Researcher: This site on a DUF2653 domain-containing protein from Bacillales mixes greasy side chains with glutamines and glutamates. How does a nanobody cover the first kind while leaving the others hydrogen-bonding partners?

The target: MEKITFAEEHLINAICIHVASKKQIQPQDVEVELMWDEEYGFSAEVYSLGRKQVFIEVNLIEAIRYYLETQMQLNPYTAGIELVLDEEEGIMAHVTYRS

The starting nanobody: QVQLVESGGGVVQPGRSLRLSCAASGFSISFYAMGWYRQAPGKQRELVASINPFGTTINYADSVKGRFTISRDNSKNTMYLQMNSLKPEDTAVYYCAKLGFSGGTPIADYWGQGTQVTVSS

Computed backbone of the complex, before any changes:
């Protein structure tokens, strides 16, 4: 069993890379703010090309899968992905591969 | 701030071995696939070997299969290339790289300065 933990800054980077690929811009031109809400769960505000978009949990997971495939050369579809809110570390993702 | 520093190059006779190291700073290699490229005089850079973060996917150029072994130690933020049975055609500057992939094709996002390997009698 292999395991990866995406800290908040790395989650933001994954989202930046994914959005940049889709919009054909550079990752540094994307700004992301991760959010958690008791009623709505995990989300992000994503700023690019002079616009703001709101990404929900499924979009965050899609960005992580994109990262696994394009940066880590791992199968994105066999990963177990869980978003968590840590009291001290903030919003994180746990990625697990079963062997 | 991102930095890749290759070491271990030198001049050796054919049939001998060298071990290259790549020390990374400014980022954690554990989140990236990594690779070794080489460039002989007058030629294009070519991918020699690549390795994913877990070491579960490893690729080699046909010209080095069976002779070269890529490895990584994520805890030391370091990647290695063991080069055995060296041949004159292995003469090149060797670069370590942080990789991304576009449609399964490796793309180097960042390169080190390189280390010279010369194989001659």
């Amino acid at each position: 069993m292999e395991k990866i933990t995406f800290a908040e800054e790395h989650l933001i980077n994954a989202i930046c890379i994914h959005v940049a690929s889709k919009k054909q811009i550079q990752p540094q031109d994307v700004e992301v703010e991760l959010m958690w809400d008791e009623e709505y769960g995990f989300s992000a505000e994503v700023y690019s090309l002079g616009r703001k978009q709101v990404f929900i949990e499924v979009n965050l997971i899609e960005a992580i899968r994109y990262y696994l495939e394009t940066q880590m050369q791992l199968n994105p579809y066999t990963a177990g992905i869980e978003l968590v809110l840590d009291e001290e570390e903030g919003i994180m993702a746990h990625v697990t591969y079963r062997s | 701030q991102v930095q890749l520093v290759e070491s271990g190059g030198g001049v050796v006779q054919p049939g001998r071995s060298l071990r290259l190291s790549c020390a990374a700073s400014g980022f954690s290699i554990s989140f990236y696939a990594m690779g070794w490229y080489r460039q002989a005089p007058g030629k294009q850079r070519e991918l020699v070997a690549s390795i994913n973060p877990f070491g579960t996917t490893i690729n080699y150029a046909d010209s080095v299969k069976g002779r070269f072994t890529i490895s990584r130690d994520n805890s030391k933020n370091t990647m290695y290339l063991q080069m055995n049975s060296l041949k004159p055609e292995d003469t090149a500057v060797y670069y370590c790289a942080k990789l991304g992939f576009s449609g399964g094709t490796p793309i180097a996002d960042y390169w080190g300065q390189g280390t010279q390997v010369t194989v001659s009698s």

Modeller: Every structure and outcome here is a prediction, untested by experiment. Numbering is sequential along each chain, and residues are the nanobody's unless I call them the target's. Initially, F31 in CDR1 and F54 in CDR2 meet the surface around target I4, while A33 and F101 form backbone hydrogen bonds with target Q71 and T70, respectively.

Researcher: Can I order T to I at position 57 and G to I at position 100 without worrying about losing binding?

Modeller: Yes, predicted binding holds steady. I57 rests against target Q73 as threonine does, and position 100 stays peripheral. F101 gains a backbone hydrogen bond to target Q71 without evident benefit, so the starting design stays.

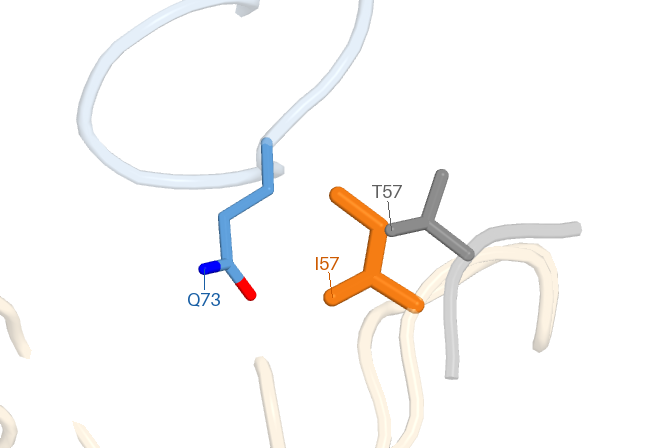
T to I at position 57 beside target Q73, with the old side chain gray, the new one orange and target residues blue. Only one of the repeated predictions is pictured each time, with dashes for its possible hydrogen bonds; the text follows the consensus of the predictions, so the two can differ.

Researcher: What are F to I at position 31, F to Y at position 54 and L to I at position 99 likely to do to binding?

Modeller: Diminish it greatly, the prediction says. No reliable pose emerges. Removing the ring against target I4, F6 and H10 may cost contact, and a hydroxyl near target L74 may fit poorly, but neither is isolated.

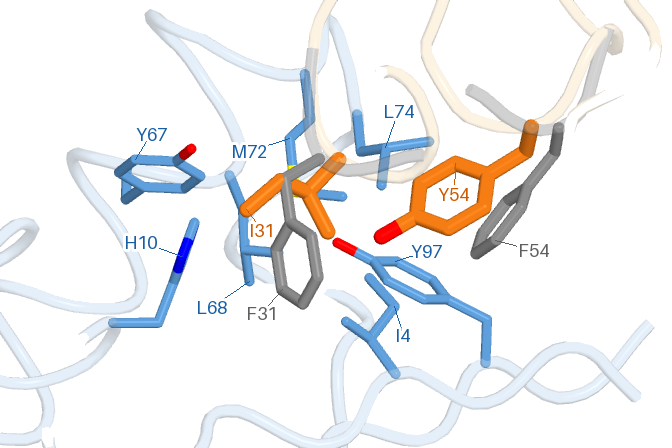
F to I at position 31 and F to Y at position 54, overlaid on the earlier pose near target I4, H10 and L74.

Researcher: How would you describe the impact of T to V at position 56 and I to Q at position 58?

Modeller: Positive, by prediction, making this the best design so far. V56 gives up a faint contact with target L74, while Q58 reaches target Q73, plausibly a good neighbour for an amide. F31 and A33 gain contact with target M72, and Y32 with target Q71, though N52 loses a hydrogen bond.

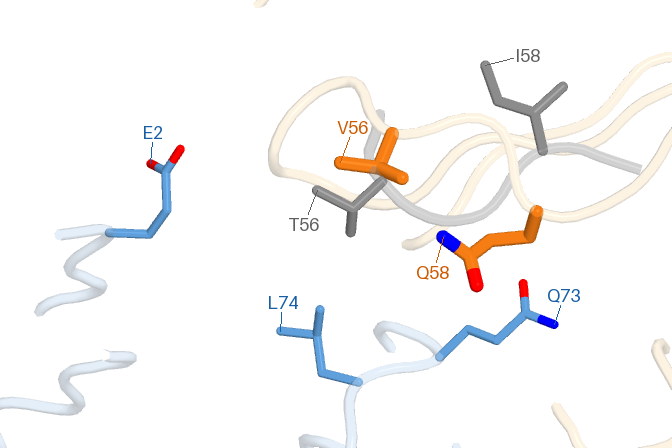
I to Q at position 58 and T to V at position 56, with target E2, Q73 and L74.

Researcher: If we introduce Y to F at position 32 and N to V at position 52, should the binder improve?

Modeller: No, expect a steep decline. Y32 lies against target Q71 and N52 against target L74. Both lose polar groups, but the mutant's placement is too uncertain to show which matters.

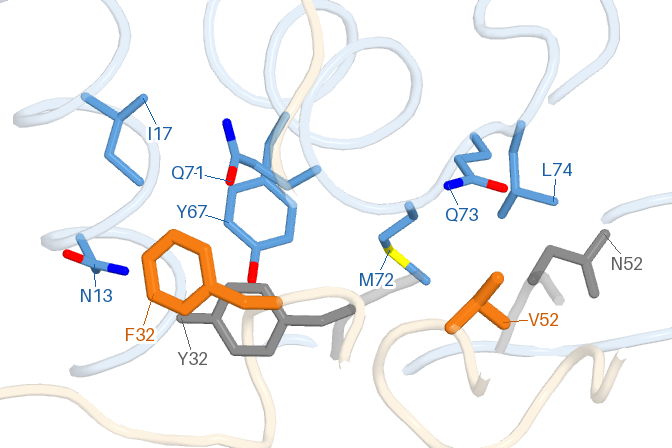
Y to F at position 32 and N to V at position 52, near target Q71 and L74.

Researcher: Can I safely order S to P at position 50 and F to L at position 54?

Modeller: No, predicted binding drops sharply. P50 still grazes target Q73, and L54 keeps target E2, I4, L74 and Y97. Only Y32's contact with target Q71 disappears, which explains little. Proline might strain the backbone.

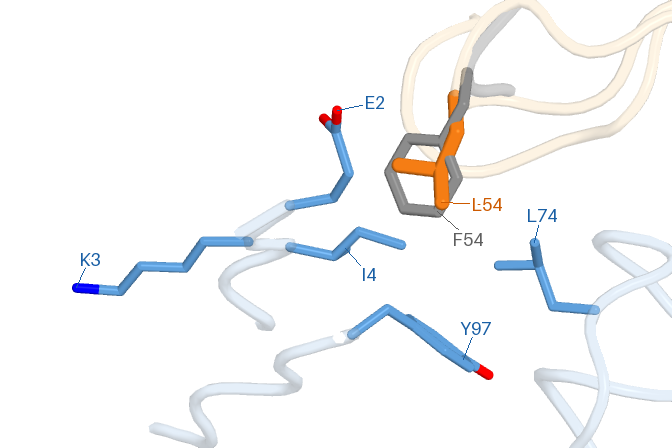
F to L at position 54 among target E2, I4, L74 and Y97.

Researcher: What are A to K at position 33 and F to H at position 101 likely to do?

Modeller: Weaken predicted binding severely, with no dependable pose. A33 sits close against target Q71 and M72, where lysine may not fit, and histidine offers target T70 and Q73 a smaller, more polar ring.

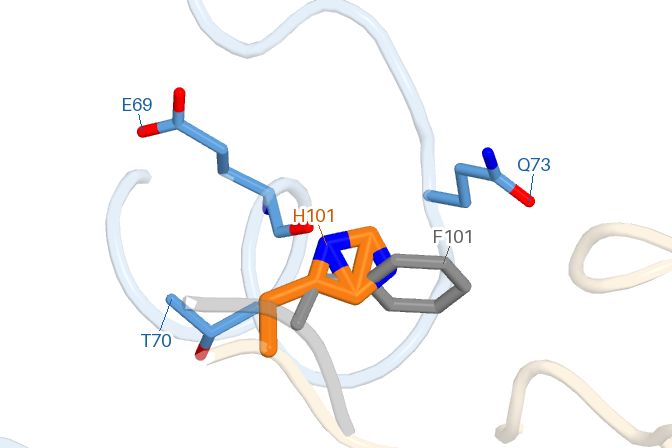
F to H at position 101, overlaid on the earlier pose beside target T70 and Q73.

Researcher: How would you rate N to H at position 52, F to E at position 101 and D to Y at position 109?

Modeller: Strongly negative, as modelled. The original residues meet target L74, T70 and, faintly, Q71, respectively; the new contacts are uncertain. Exchanging F101's ring for a charge is one possible cause.

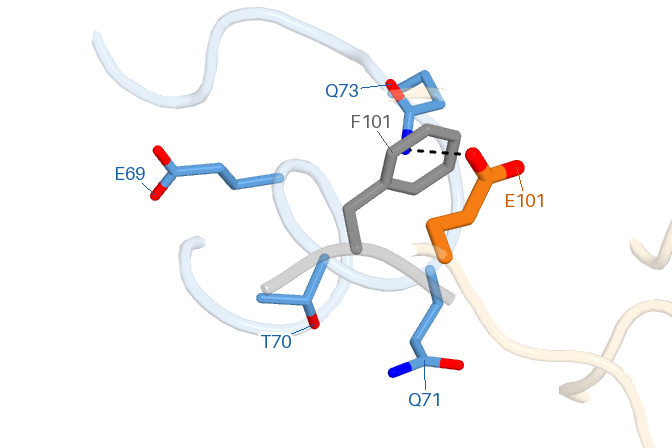
F to E at position 101 near target E69, T70 and Q73.

Researcher: Should we expect improvement from F to Y at position 31, Y to L at position 32 and N to T at position 52?

Modeller: No, expect a large decline, without a trustworthy pose. F31's neighbours include target I4, F6 and M72, which may not welcome a hydroxyl, but the residues touching target Q71 and L74 change too.

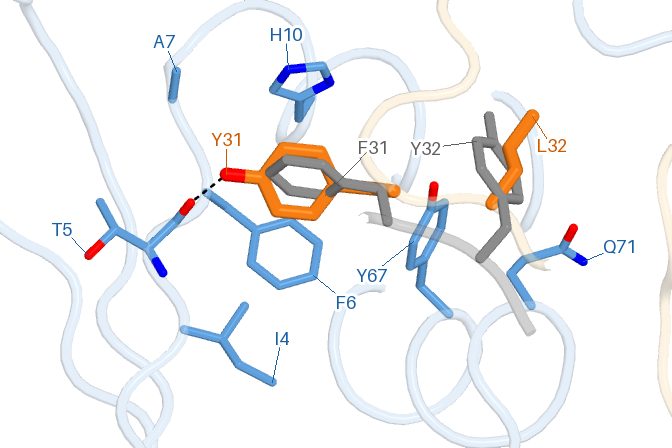
F to Y at position 31 and Y to L at position 32, near target F6, H10 and Q71.

Researcher: Can I order F to L at position 54 and F to R at position 101 without losing binding?

Modeller: No, computed binding falls steeply, and the docking is unresolved. The rings against target I4 and T70 both go, perhaps removing two supports at once.

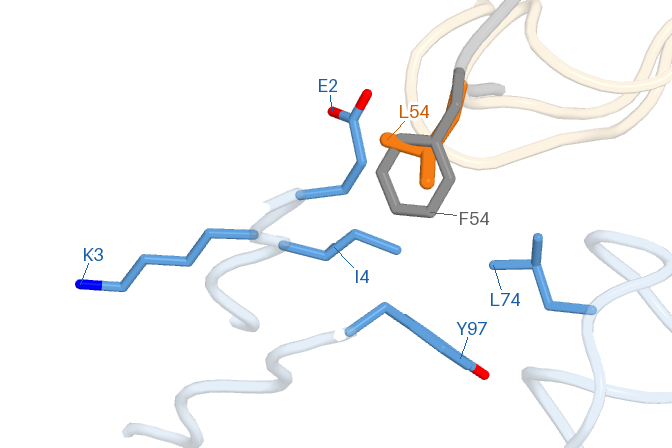
F to L at position 54, overlaid on the earlier pose near target I4, L74 and Y97.

Researcher: What's the likely effect of F to I at position 31, Y to F at position 32 and L to N at position 99?

Modeller: Much weaker predicted binding, with no settled placement. Losing F31's broad contact around target F6 is a plausible cause, though both other mutations alter polarity near target Q71.

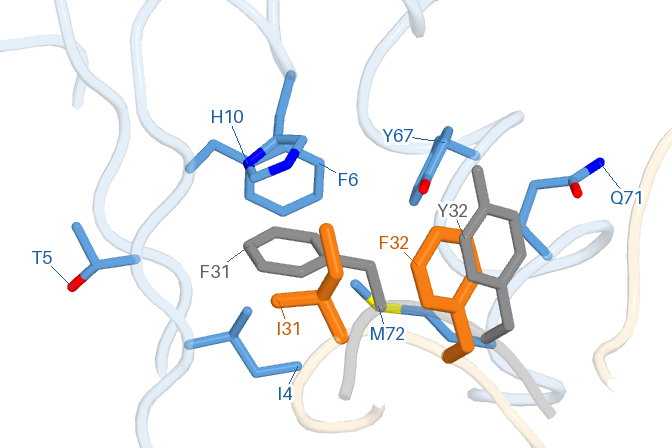
F to I at position 31 and Y to F at position 32, near target F6, Y67 and Q71.

Researcher: How would you describe the impact of Y to E at position 32 and F to L at position 101?

Modeller: Very negative, by prediction. Two rings along target T70, Q71 and Q73 give way to an acid and a smaller hydrocarbon. They may cover that stretch less well, but no reliable structure shows it.

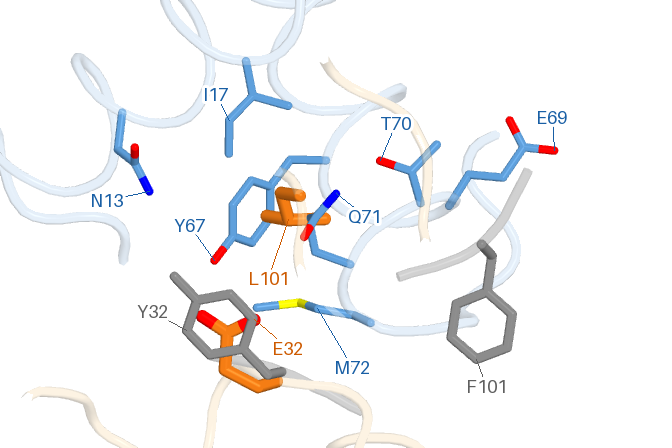
F to L at position 101 and Y to E at position 32, overlaid on the earlier pose near target T70 and Q71.

Researcher: If we introduce Q to I at position 58 and D to L at position 109, should binding improve?

Modeller: No, expect a major loss. The amide beside target Q73 goes, as does an acid at the edge of target Q71. The resulting pose is too doubtful to separate their effects.

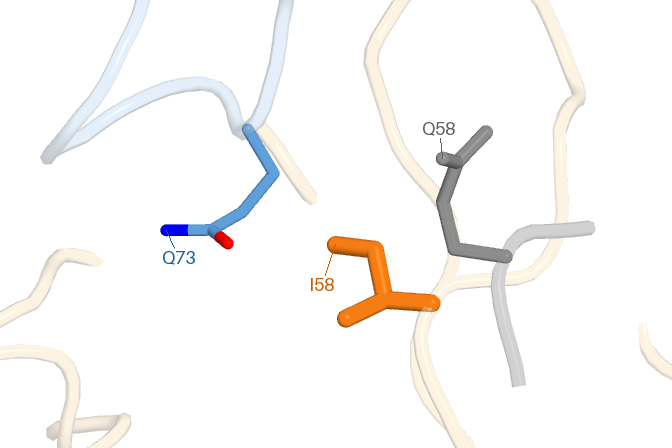
Q to I at position 58 beside target Q73.

Researcher: Can I safely order V to T at position 56, Q to I at position 58 and G to Q at position 100?

Modeller: No, binding is expected to drop a long way. Position 58 lets go of target Q73, F31 and A33 lose target M72, and Q100 only skims target Q71. N52 regains its hydrogen bond, but that apparently cannot compensate.

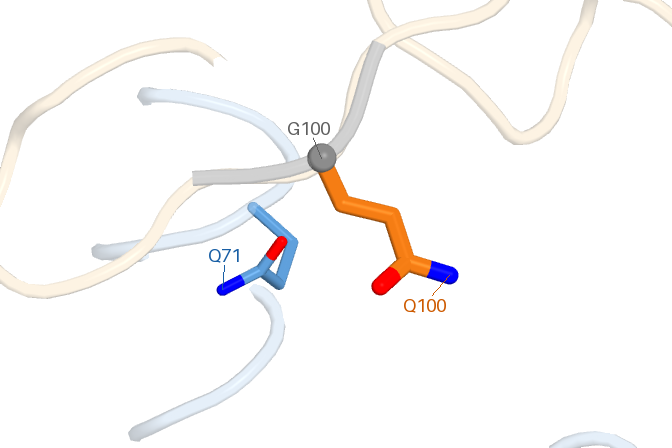
G to Q at position 100 near target Q71, with the old binder overlaid on the new pose.

Researcher: What are Y to M at position 32 and L to Y at position 99 likely to do?

Modeller: Greatly diminish modelled binding. M32 merely brushes target Q71, while Y99 reaches target Q73. Despite new hydrogen bonds elsewhere, F101 loses target T70 and Q73, backbone bond included, suggesting that the tyrosine displaces it.

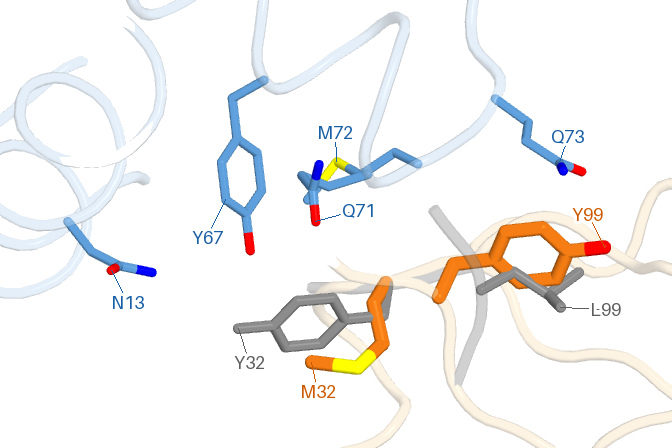
Y to M at position 32 and L to Y at position 99, near target Q71, M72 and Q73.

Researcher: How would you rate F to L at position 54, Q to I at position 58 and G to Q at position 100?

Modeller: Heavily negative in the prediction, with no credible pose. The ring against target I4 and the amide against target Q73 both go. Each mutation appears in earlier losing mutants, but never alone.

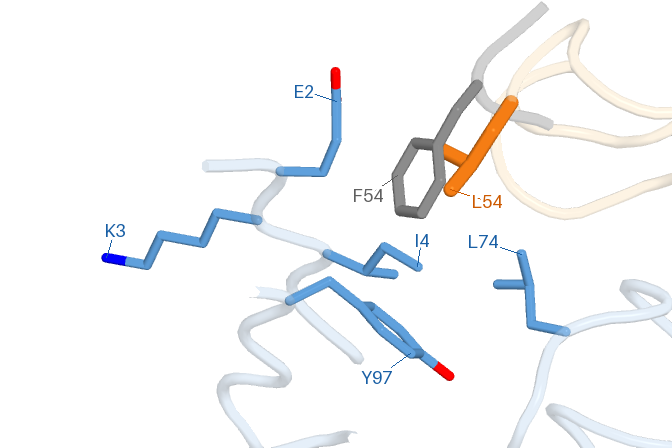
F to L at position 54 near target I4, L74 and Y97.

Researcher: If we introduce N to V at position 52 and G to E at position 100, should the binder improve?

Modeller: Yes, improvement is expected, and this becomes the best design so far. Position 52 moves from target L74 to M72, a reasonable hydrophobic match for valine, and E100 rests on target T70, which glycine hardly reaches. The pose shifts: F31 leaves target I4, F6 and M72 for target E9 and N13, and Y32 gains target I17. So V52 can be accommodated, despite the earlier loss alongside F32.

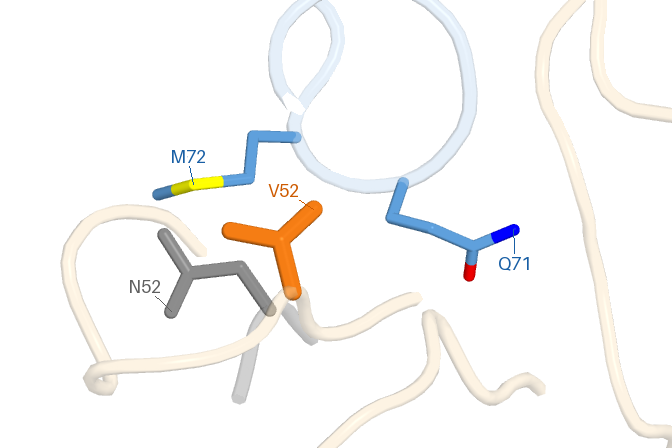
N to V at position 52 near target Q71 and M72, with the old binder overlaid on the new pose.

Researcher: Can I order E to Q at position 100, S to E at position 102 and G to R at position 103 without losing binding?

Modeller: Yes, predicted binding improves, and all three carry forward. Q100 keeps target T70, position 102 still has no lasting contact, and P53 gains target M72. R103 might complement target E69's charge, but they scarcely meet, so the cause is unclear.

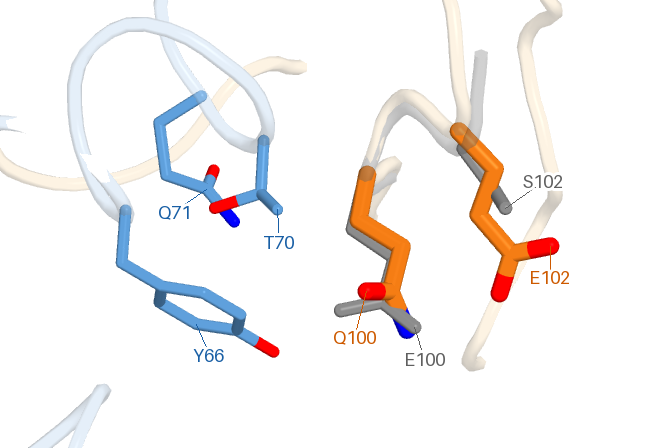
E to Q at position 100 and S to E at position 102, with target Y66, T70 and Q71.

Researcher: What are F to L at position 31 and F to V at position 54 likely to do?

Modeller: Diminish predicted binding. L31 keeps target E9, H10 and N13, and V54 keeps target I4, F6, H10 and M72, but smaller side chains probably fill those surfaces less well. New backbone hydrogen bonds appear, while Y110 loses its bond to target Q26.

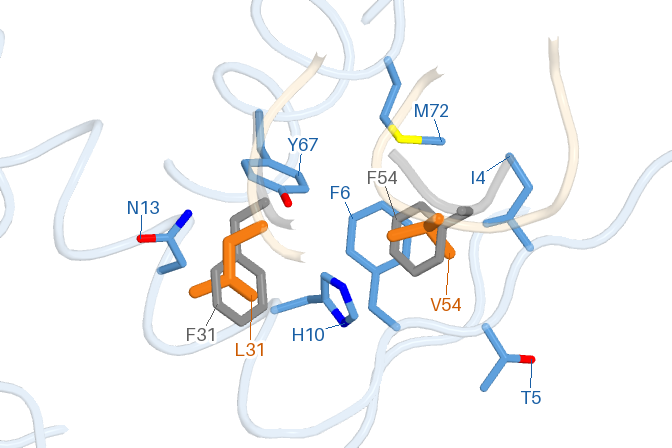
F to L at position 31 and F to V at position 54, near target F6, H10 and N13.

Researcher: How would you describe the impact of F to W at position 54 and F to H at position 101?

Modeller: Strongly negative, as computed. W54 hydrogen-bonds to target H10 but loses target I4, F6 and M72, perhaps through excess bulk. H101 keeps target Q73 and a hydrogen bond to target T70, though no longer backbone to backbone. The pose shifts, and F31 loses its bond to target Y67.

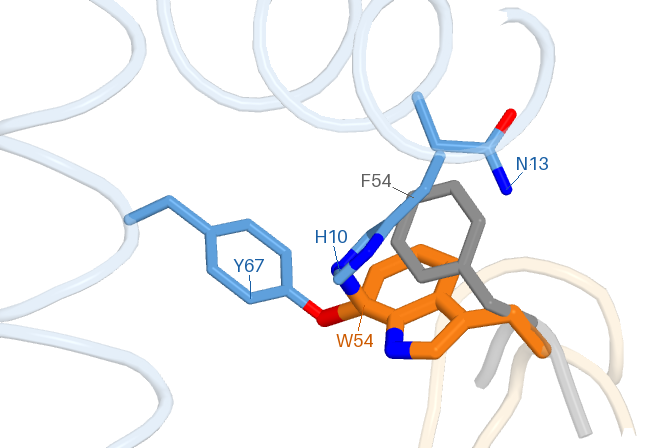
F to W at position 54 near target H10, N13 and Y67, with the old binder overlaid on the new pose.

Researcher: Which design is best overall?

Modeller: The one carrying V52, V56, Q58, Q100, E102 and R103, predicted to bind far better than the start, with a confidently modelled interface: QVQLVESGGGVVQPGRSLRLSCAASGFSISFYAMGWYRQAPGKQRELVASIVPFGVTQNYADSVKGRFTISRDNSKNTMYLQMNSLKPEDTAVYYCAKLQFERGTPIADYWGQGTQVTVSS

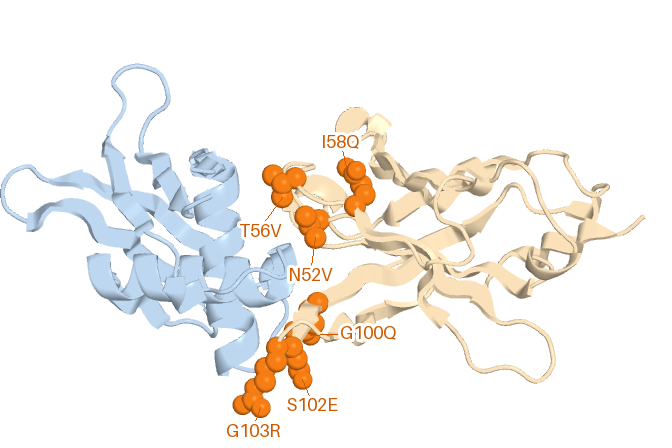
The final complex, with the target pale blue, the binder pale orange and side chains that differ from the start as orange spheres.

Researcher: What does this target want from a binder?

Modeller: The predictions favor phenylalanine at three positions: 31 against target E9, H10 and N13, 54 against target I4, F6, H10 and M72, and 101 along target T70, Q71 and Q73. Compact, hydrophobic V52 and P53 cover target M72, Y32 meets target I17, and Q100 reaches target T70. The backbones of F31, A33, F101 and G104 hydrogen-bond to target Y67, Q71, T70 and Q73, respectively, and Y110 bonds to target Q26.

They argue against replacing those phenylalanines or Y32, adding bulk at 33 or 99, or returning Q58 to isoleucine. Because every mutant combines mutations, these preferences are inferences, and context matters: V52 and Q100 each appear in both gains and losses.